Substitutions in an antibody Fv against a bacterial acylphosphatase

The starting design was an antibody Fv modelled against a bacterial acylphosphatase, with its loops spread over the target's helices and the adjoining loop and strand. All structures and effects described here came from structure prediction, and no binding was measured.

Target sequence: MEKKGAIIKIYGKVQGVGFRYYTQQKAHELSIDGFVQNRPDGSVYVEAEGSEENLDAFILWCHDGPGWARVTNITVQRTPAFGYDEFTIK

Starting design: VH: EVKLVESGGGLVQPGGSLKLSCATSGFTFSDSKMYWVRQNSEKRLEWVAFIRNKEGIKFYADIVKGRFTISRDNAKNTLYLQMSRLKSEDTAMYYCTRRDEIIFGNVNLPVAFDDWGQGTLVTVSA VL: DIQMTQTTSSLSASLGDRVTISCRASQDVDKFVNWYQQKPDGTVKLLIFYASYLQSGVPSRFSGSGSGTDYSLTISNLEQEDIATYFCQQGQSSPRTFGGGTKLEIL

Folding the sequences together gives this model.
Amino acid sequence: MEKKGAIIKIYGKVQGVGFRYYTQQKAHELSIDGFVQNRPDGSVYVEAEGSEENLDAFILWCHDGPGWARVTNITVQRTPAFGYDEFTIK
Amino acid sequence: EVKLVESGGGLVQPGGSLKLSCATSGFTFSDSKMYWVRQNSEKRLEWVAFIRNKEGIKFYADIVKGRFTISRDNAKNTLYLQMSRLKSEDTAMYYCTRRDEIIFGNVNLPVAFDDWGQGTLVTVSA
Amino acid sequence: DIQMTQTTSSLSASLGDRVTISCRASQDVDKFVNWYQQKPDGTVKLLIFYASYLQSGVPSRFSGSGSGTDYSLTISNLEQEDIATYFCQQGQSSPRTFGGGTKLEIL
């Protein structure tokens, strides 16, 4: 199956709410590989890859995030696959 | 089988107050993200307020911030909108909507407003 | 706020026609554009989510496409029940704003 990639930047009240942990869990559910990390500006940064349909579903999940998150904006850059073997928290 | 019924609209003077209600049935209300959306006389739709399934997380459109309060009573399956300091620009049909989970692949995602009530009319006129 | 523009405010077409309704965002919304149908009685239903995915129970004659700032809804083989106003909405950034609507009349 052809894999697609994306660079996702997530803004709002998104740190300190379990975002990275639940992002990893969602990535596993959707067979998404890549990583998630907090950035100094308060945003969450994600590199993700998987099937196009599963990647779309993963990006849609990021718009809501986990229960206490308040996502106000996301930027998405669609890319070729990166070559990841797993989804990690950095 | 999903049912959303708005009530509490009416004619009110500028500066007045109204409380809208939305009675719901046919779904698990306490798990749903709930919204108020309004449509003015020019047919423009505007998002007004949003409340997540936890009572402490609310958002408001800038034009209503400080004047409107969204709330929910999960025991009564009812959504509310308390409107204060009403202006003529607030004249609109007010819809209660929910953002249910859409099955996408093997995952549920709350992506869009998929159920709407019939609306309740608020007219603000001197 | 992201402005959603539907430049065509009304359209007339015949039964069986294929029509396309356009929607433009003031900035990139990725694919997070939803389409709604409002019937003359005021009833509103979701048709398309995330640009191109068909909501359950919606006839396959409805389709959506687009990316970046430009999106469209296409209705093939128009039927009488398709008399409605069609709204786009972006979900990329709060607040989730709507287009001004395109009213479809069937001659």

Binder residues are marked HC (heavy chain) or LC (light chain), and unmarked residues belong to the target. Numbering is sequential along each chain rather than following an antibody scheme.

The third HC loop laid HC Phe104, Val107, Leu109 and Val111 on a helical surface that included the target's Leu30, Ala57, Leu60 and Trp61. HC Lys33 and Arg99 formed salt bridges with Asp64, and the second HC loop met the target loop around Trp68. The LC reached from Asp56 and His63 to the strand running from Thr72 to Arg78. Each variant was built on and compared with the template, meaning the best design up to that point.

HC L109I was predicted to bind about as well as the template, which was kept. In the third HC loop, isoleucine packed against the target's Ala57, Leu60 and Trp61 just as leucine had. This greasy patch apparently tolerated a shift in branching when size and hydrophobicity were preserved.

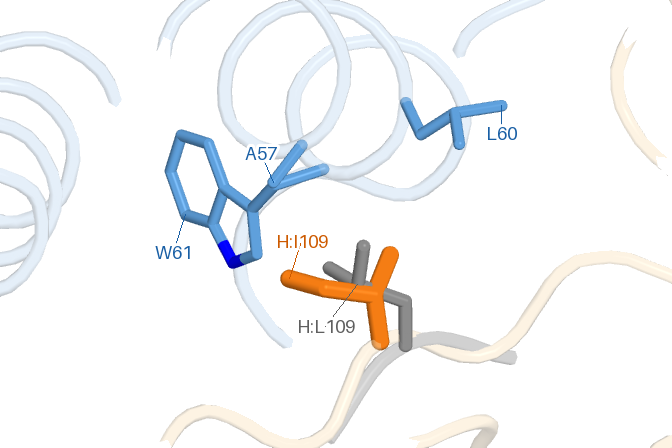
HC L109I beside target Ala57, Leu60 and Trp61, with the old side chain in gray, the new one in orange and target residues in blue. The close-ups each come from a single predicted structure, whose polar contacts are dashed; only those that persist from model to model count as bonds in the text.

HC V111T came out level in the prediction and was not adopted. Valine had rested on the target's Leu60, whereas threonine, similar in shape but polar, made no steady contact. HC Arg52 also lost its hydrogen bond to the Ala69 backbone. Neither contact seems to have been essential.

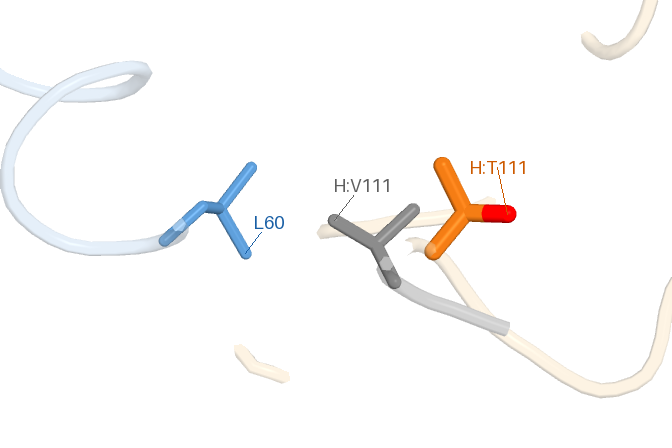
HC V111T with target Leu60.

HC L109V + LC D30G was predicted to bind worse. The shorter valine kept Ala57 but no longer reached Leu60 or Trp61. In the first LC loop, glycine gave up the aspartate's packing on Val76 and its salt bridge with Arg78, and LC Gln92 lost a hydrogen bond to His63. HC Phe104 and Val107 picked up some packing, evidently too little to compensate. Either shortened side chain could have been responsible.

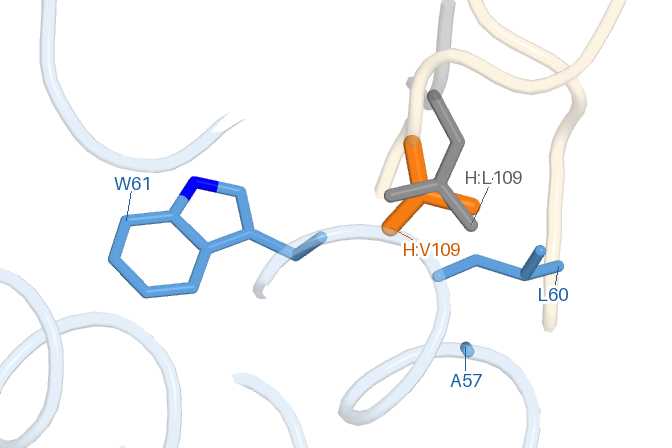
HC L109V with target Ala57, Leu60 and Trp61.

LC Y53R came out behind in the prediction. The tyrosine, in the second LC loop, had hydrogen-bonded to the target's Asp56, and arginine formed salt bridges with both Asp56 and Glu53. Meanwhile HC Phe104 traded Glu53 for Leu60, HC Gly105 gained a backbone hydrogen bond to Glu53, and HC Arg52 let go of Ala69. Salt bridges on a protein surface often yield little once the cost of shedding water is paid, which may be why matching the charge did not help.

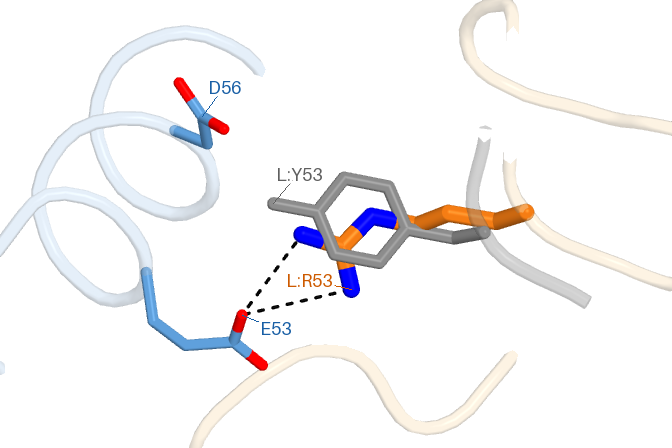
LC Y53R with target Glu53 and Asp56.

For LC K31Y + Q92A, the prediction was worse binding. LC Lys31 had bridged to Asp56 while sitting near the like charge of Arg78. Tyrosine packed on Arg78, removing the repulsion but also the bridge. In the third LC loop, glutamine had packed on His63 and hydrogen-bonded to it and to the Ile74 backbone, whereas alanine only grazed that area. The lost polar contacts plausibly outweighed the new packing.

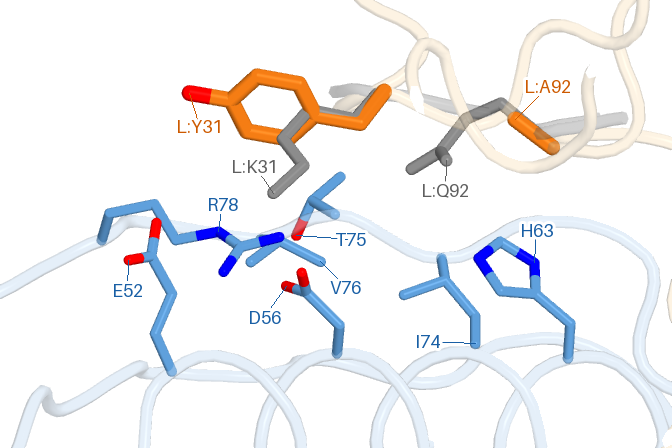
LC K31Y + Q92A near target Asp56, His63, Ile74 and Arg78.

LC D30Y + Q92A was predicted to bind better and became the template. Tyrosine gave up the salt bridge with Arg78 and lay across Thr75 and Val76 on the target strand. This time LC Ala92 formed a backbone-to-backbone hydrogen bond with Ile74, and LC Phe32 extended its packing to Ile59 and Ile74. LC Lys31 lost its bridge to Asp56, and HC Arg52 moved a backbone hydrogen bond from Asp64 to Gly67. The pair may have let the LC settle closer to the strand. Since Q92A had now appeared in both a loss and a gain, its partner evidently mattered.

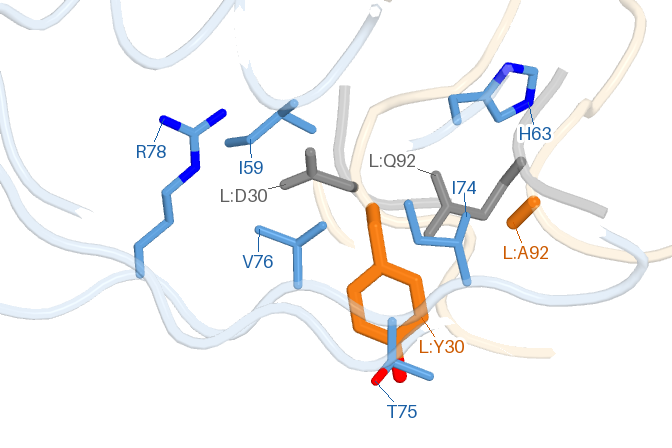
LC D30Y + Q92A near target His63, Ile74, Thr75, Val76 and Arg78.

HC R52T + LC R96K fell far behind in the prediction. From the second HC loop, the long arginine had hydrogen-bonded to the backbone of Gly67 and Ala69, while threonine scarcely reached Gly67. LC Lys96 packed on His63, which the arginine there had only brushed, but HC Leu109 lost Leu60 and LC Phe32 lost Val76. A guanidinium group can serve several backbone carbonyls at once, so losing HC Arg52 is the likelier cause, though it was not tested alone.

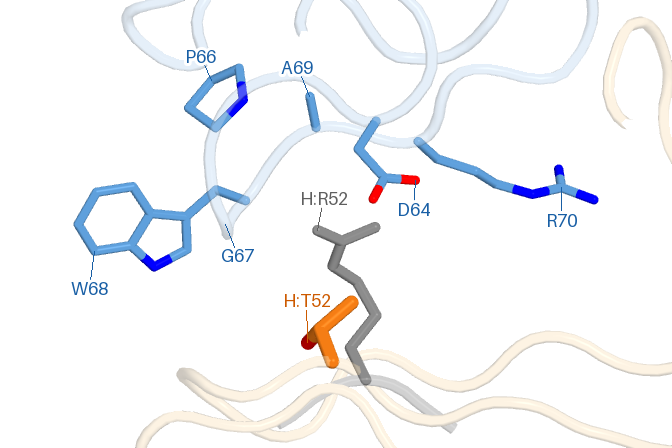
HC R52T beside the target loop, including Asp64, Gly67 and Ala69.

LC S94Y came out ahead in the prediction and was carried forward. Tyrosine kept the serine's backbone-to-backbone hydrogen bond with Thr72, though not its packing there. The gains lay elsewhere: LC Ser93 packed on Asn73, and HC Arg52 added hydrogen bonds to the backbone of Asp64 and Gly65, while HC Leu109 left Trp61. The ring made no clear contact of its own, so it may have acted indirectly by adjusting how the loops sat.

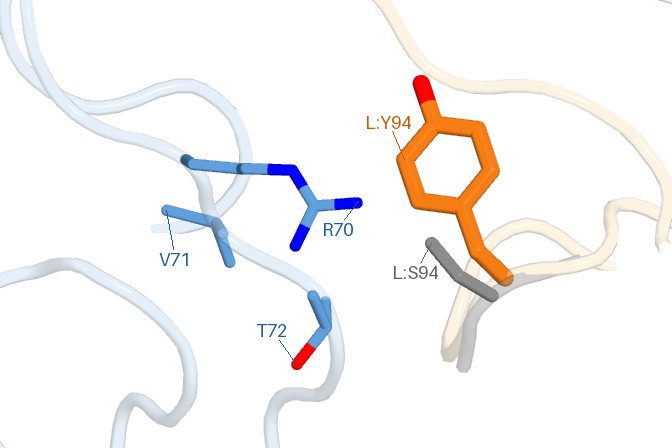
LC S94Y with target Arg70, Val71 and Thr72.

LC F32S + A92L was predicted to bind far worse. The phenylalanine had covered Ile59, Leu60, His63, Ile74 and Val76, spanning helix and strand. Serine retained only His63, to which it hydrogen-bonded. Leucine packed on Ile74 but lost the backbone hydrogen bond, and LC Tyr50, Gly91 and Arg96 each lost a contact too. Uncovering a hydrophobic patch and disturbing the strand pairing probably both cost something.

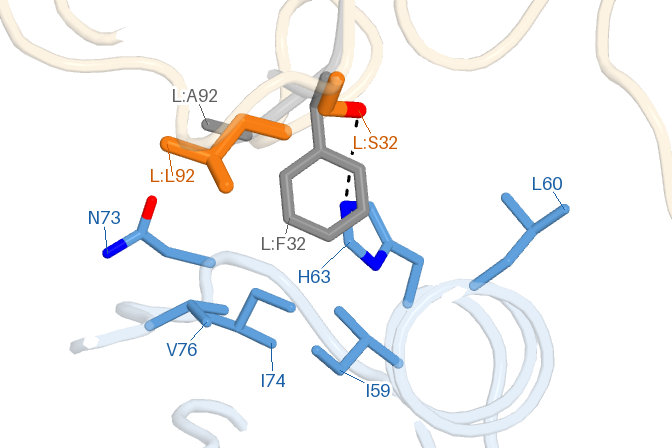
LC F32S + A92L with target Ile59, Leu60, His63, Ile74 and Val76.

With HC R52N + E55G, predicted binding was worse. The arginine had by now made a salt bridge with Asp64 and hydrogen bonds to the backbone of Asp64, Gly65 and Gly67. Asparagine made only glancing contact with Gly67. HC Glu55 had hardly met Trp68, so glycine removed little direct contact. As with threonine, a short polar side chain seemed unable to replace the arginine's reach and charge.

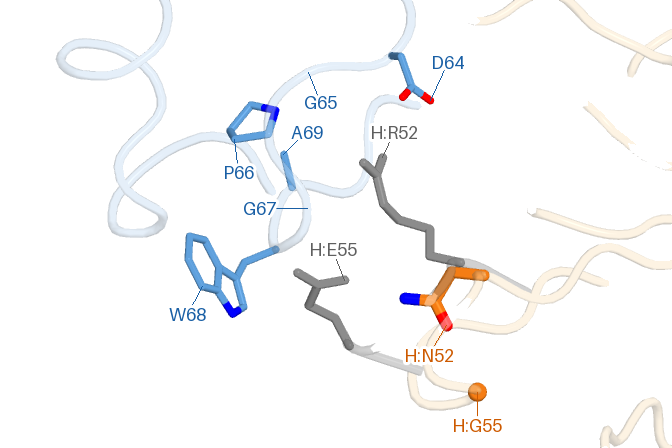
HC R52N + E55G beside the target loop from Asp64 to Ala69.

HC L109Y + LC K31N trailed the template in the prediction. Leucine had still packed on Ala57, but tyrosine found no steady contact, perhaps being too bulky for that spot. Asparagine removed the like charge near Arg78 while making almost no contact, and HC Lys54 gained packing on Trp68. Any relief of repulsion was apparently insufficient.

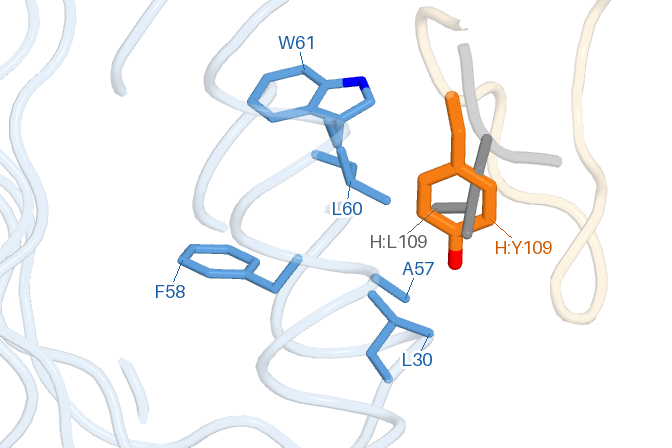
HC L109Y near target Ala57, Leu60 and Trp61.

LC Y30N was predicted to bind much worse. Asparagine still packed on Thr75 and Val76 and even added a hydrogen bond to the Val76 backbone, but LC Phe32 lost its contact with Val76. This single substitution showed that the tyrosine mattered in the model, possibly because its broad ring covered the strand and supported the neighbouring phenylalanine.

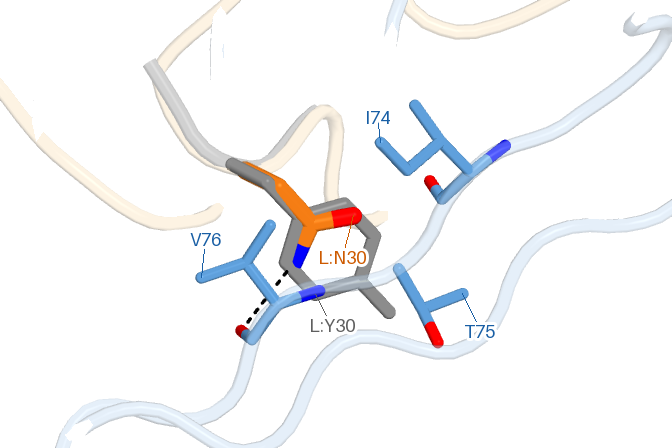
LC Y30N with target Ile74, Thr75 and Val76.

LC Y30I + G91S came out far behind in the prediction. Isoleucine packed on Ile74 as well as Thr75 and Val76, and serine kept the glycine's backbone hydrogen bond to His63. However, LC Phe32 again lost Val76, LC Ala92 lost its pairing with Ile74, and LC Arg96 lost its hydrogen bond to His63. Isoleucine may have been a poor stand-in for the ring, or serine may have crowded the third LC loop.

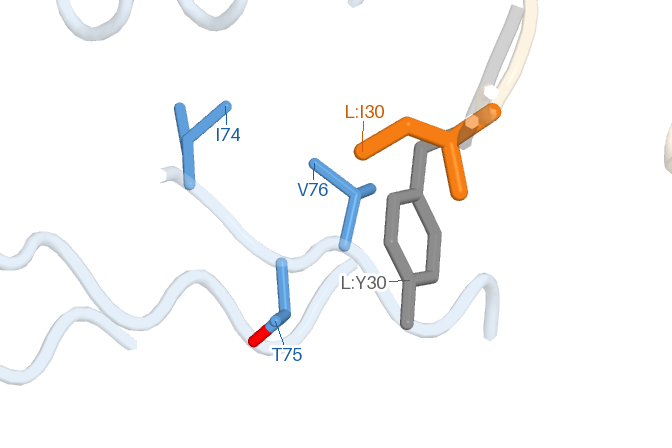
LC Y30I with target Ile74, Thr75 and Val76.

The prediction for HC E55G + LC Y53R was much worse binding. Arginine replaced the tyrosine's hydrogen bond to Asp56 with a salt bridge and still packed there. Glycine lost a faint contact with Trp68, and HC Arg52 regained Ala69. The direction matched Y53R alone, but these small contact changes do not explain the size of the drop.

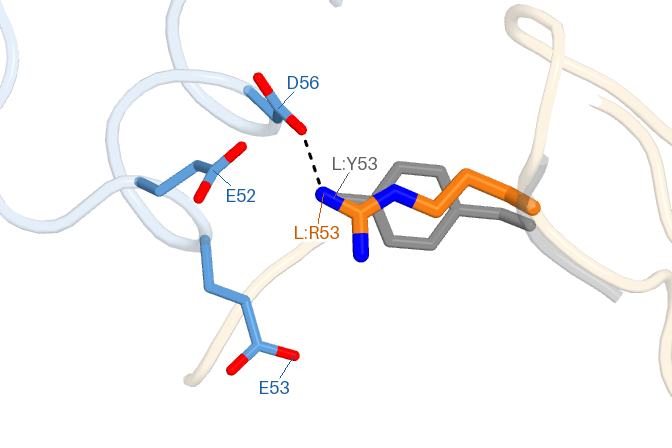
LC Y53R with target Glu52, Glu53 and Asp56.

HC I57V + LC S93Q was predicted to bind better and became the template. Valine, in the second HC loop, kept the packing on Trp68 and added Arg70. Glutamine packed on Asn73 as serine had. The smaller valine may have fitted the target loop more closely, but neither substitution can be credited separately.

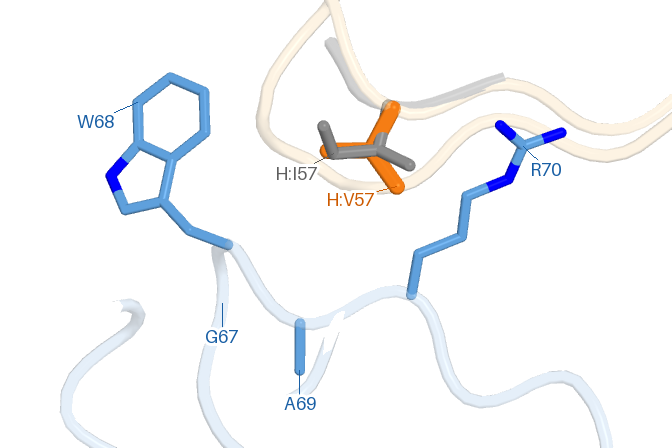
HC I57V with target Gly67, Trp68, Ala69 and Arg70.

HC V107T + LC Y53R came out behind in the prediction. Threonine kept the valine's packing on Glu29 and Leu30 and added hydrogen bonds to Lys26 and Glu29. Arginine bridged to Asp56 but lost the tyrosine's packing. HC Lys54 and Phe104 gained contacts, while LC Phe32 lost Val76. Because Y53R had been unfavorable by itself, the threonine's effect remained unclear.

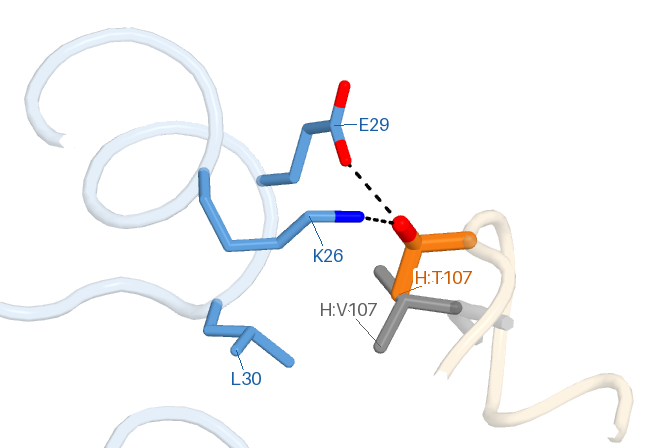
HC V107T with target Lys26, Glu29 and Leu30.

HC F104V + LC Y50D was predicted to bind far worse, and the model could not place it reliably on the target. HC Phe104 had packed on Glu53 and Ala57. LC Tyr50 had covered Asp56, Ile59 and Leu60 and hydrogen-bonded to Arg78. Removing both rings while putting a negative charge near Asp56 plausibly undermined the hold on this helix.

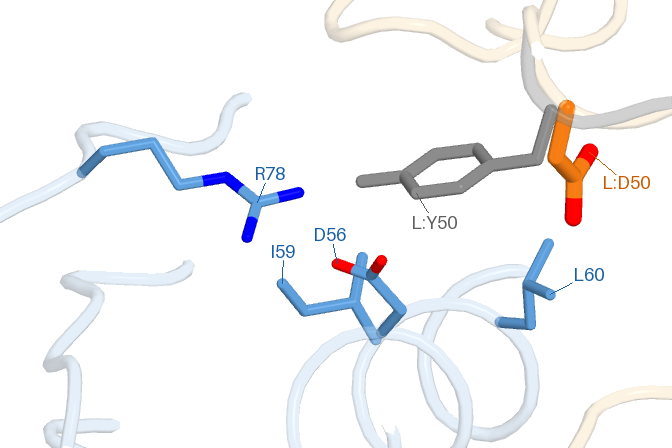
LC Y50D laid onto the template's pose, with target Asp56, Ile59, Leu60 and Arg78.

The best design overall carried HC I57V and LC D30Y + Q92A + S93Q + S94Y. It was predicted to bind far better than the starting design, and its interface was modelled with confidence.

Final design: VH: EVKLVESGGGLVQPGGSLKLSCATSGFTFSDSKMYWVRQNSEKRLEWVAFIRNKEGVKFYADIVKGRFTISRDNAKNTLYLQMSRLKSEDTAMYYCTRRDEIIFGNVNLPVAFDDWGQGTLVTVSA VL: DIQMTQTTSSLSASLGDRVTISCRASQDVYKFVNWYQQKPDGTVKLLIFYASYLQSGVPSRFSGSGSGTDYSLTISNLEQEDIATYFCQQGAQYPRTFGGGTKLEIL

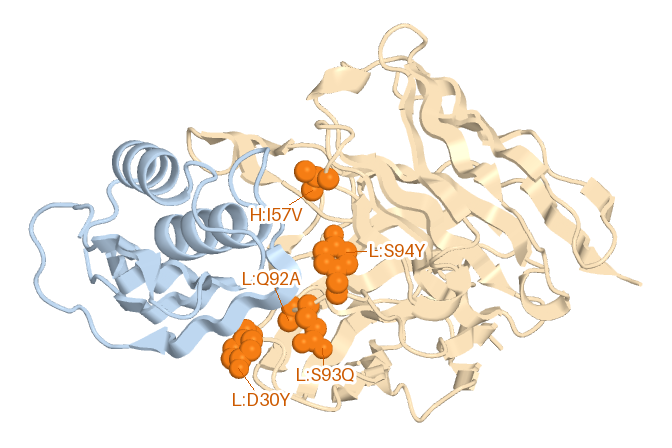
The whole final complex, with the target in pale blue, the binder in pale orange and the side chains that differ from the start as orange spheres.

Against this target, the predictions favored aromatic cover where helix meets strand: LC Tyr30 on Thr75 and Val76, LC Phe32 across Ile59, Leu60, His63, Ile74 and Val76, and LC Tyr50 and Tyr53 around Asp56. They favored backbone pairing with Ile74 and Thr72 through LC Ala92 and Tyr94, with alanine helping as part of a pair with LC Tyr30. On the HC side, they favored long positive side chains at Asp64, notably HC Arg52, which also held the following loop's backbone, alongside HC Lys33 and Arg99. The helical patch around Ala57 suited HC Phe104 and a leucine-sized hydrophobe at HC 109, while HC Val57 sat against Trp68 and Arg70.

The predictions argued most directly against arginine at LC 53 and asparagine at LC 30. On the weaker evidence of paired substitutions, they also argued against shortening HC Arg52, resizing HC Leu109, enlarging LC Gly91 or Ala92, and removing the other central rings. An added salt bridge or hydrogen bond did not make up for replacing a well-placed tyrosine.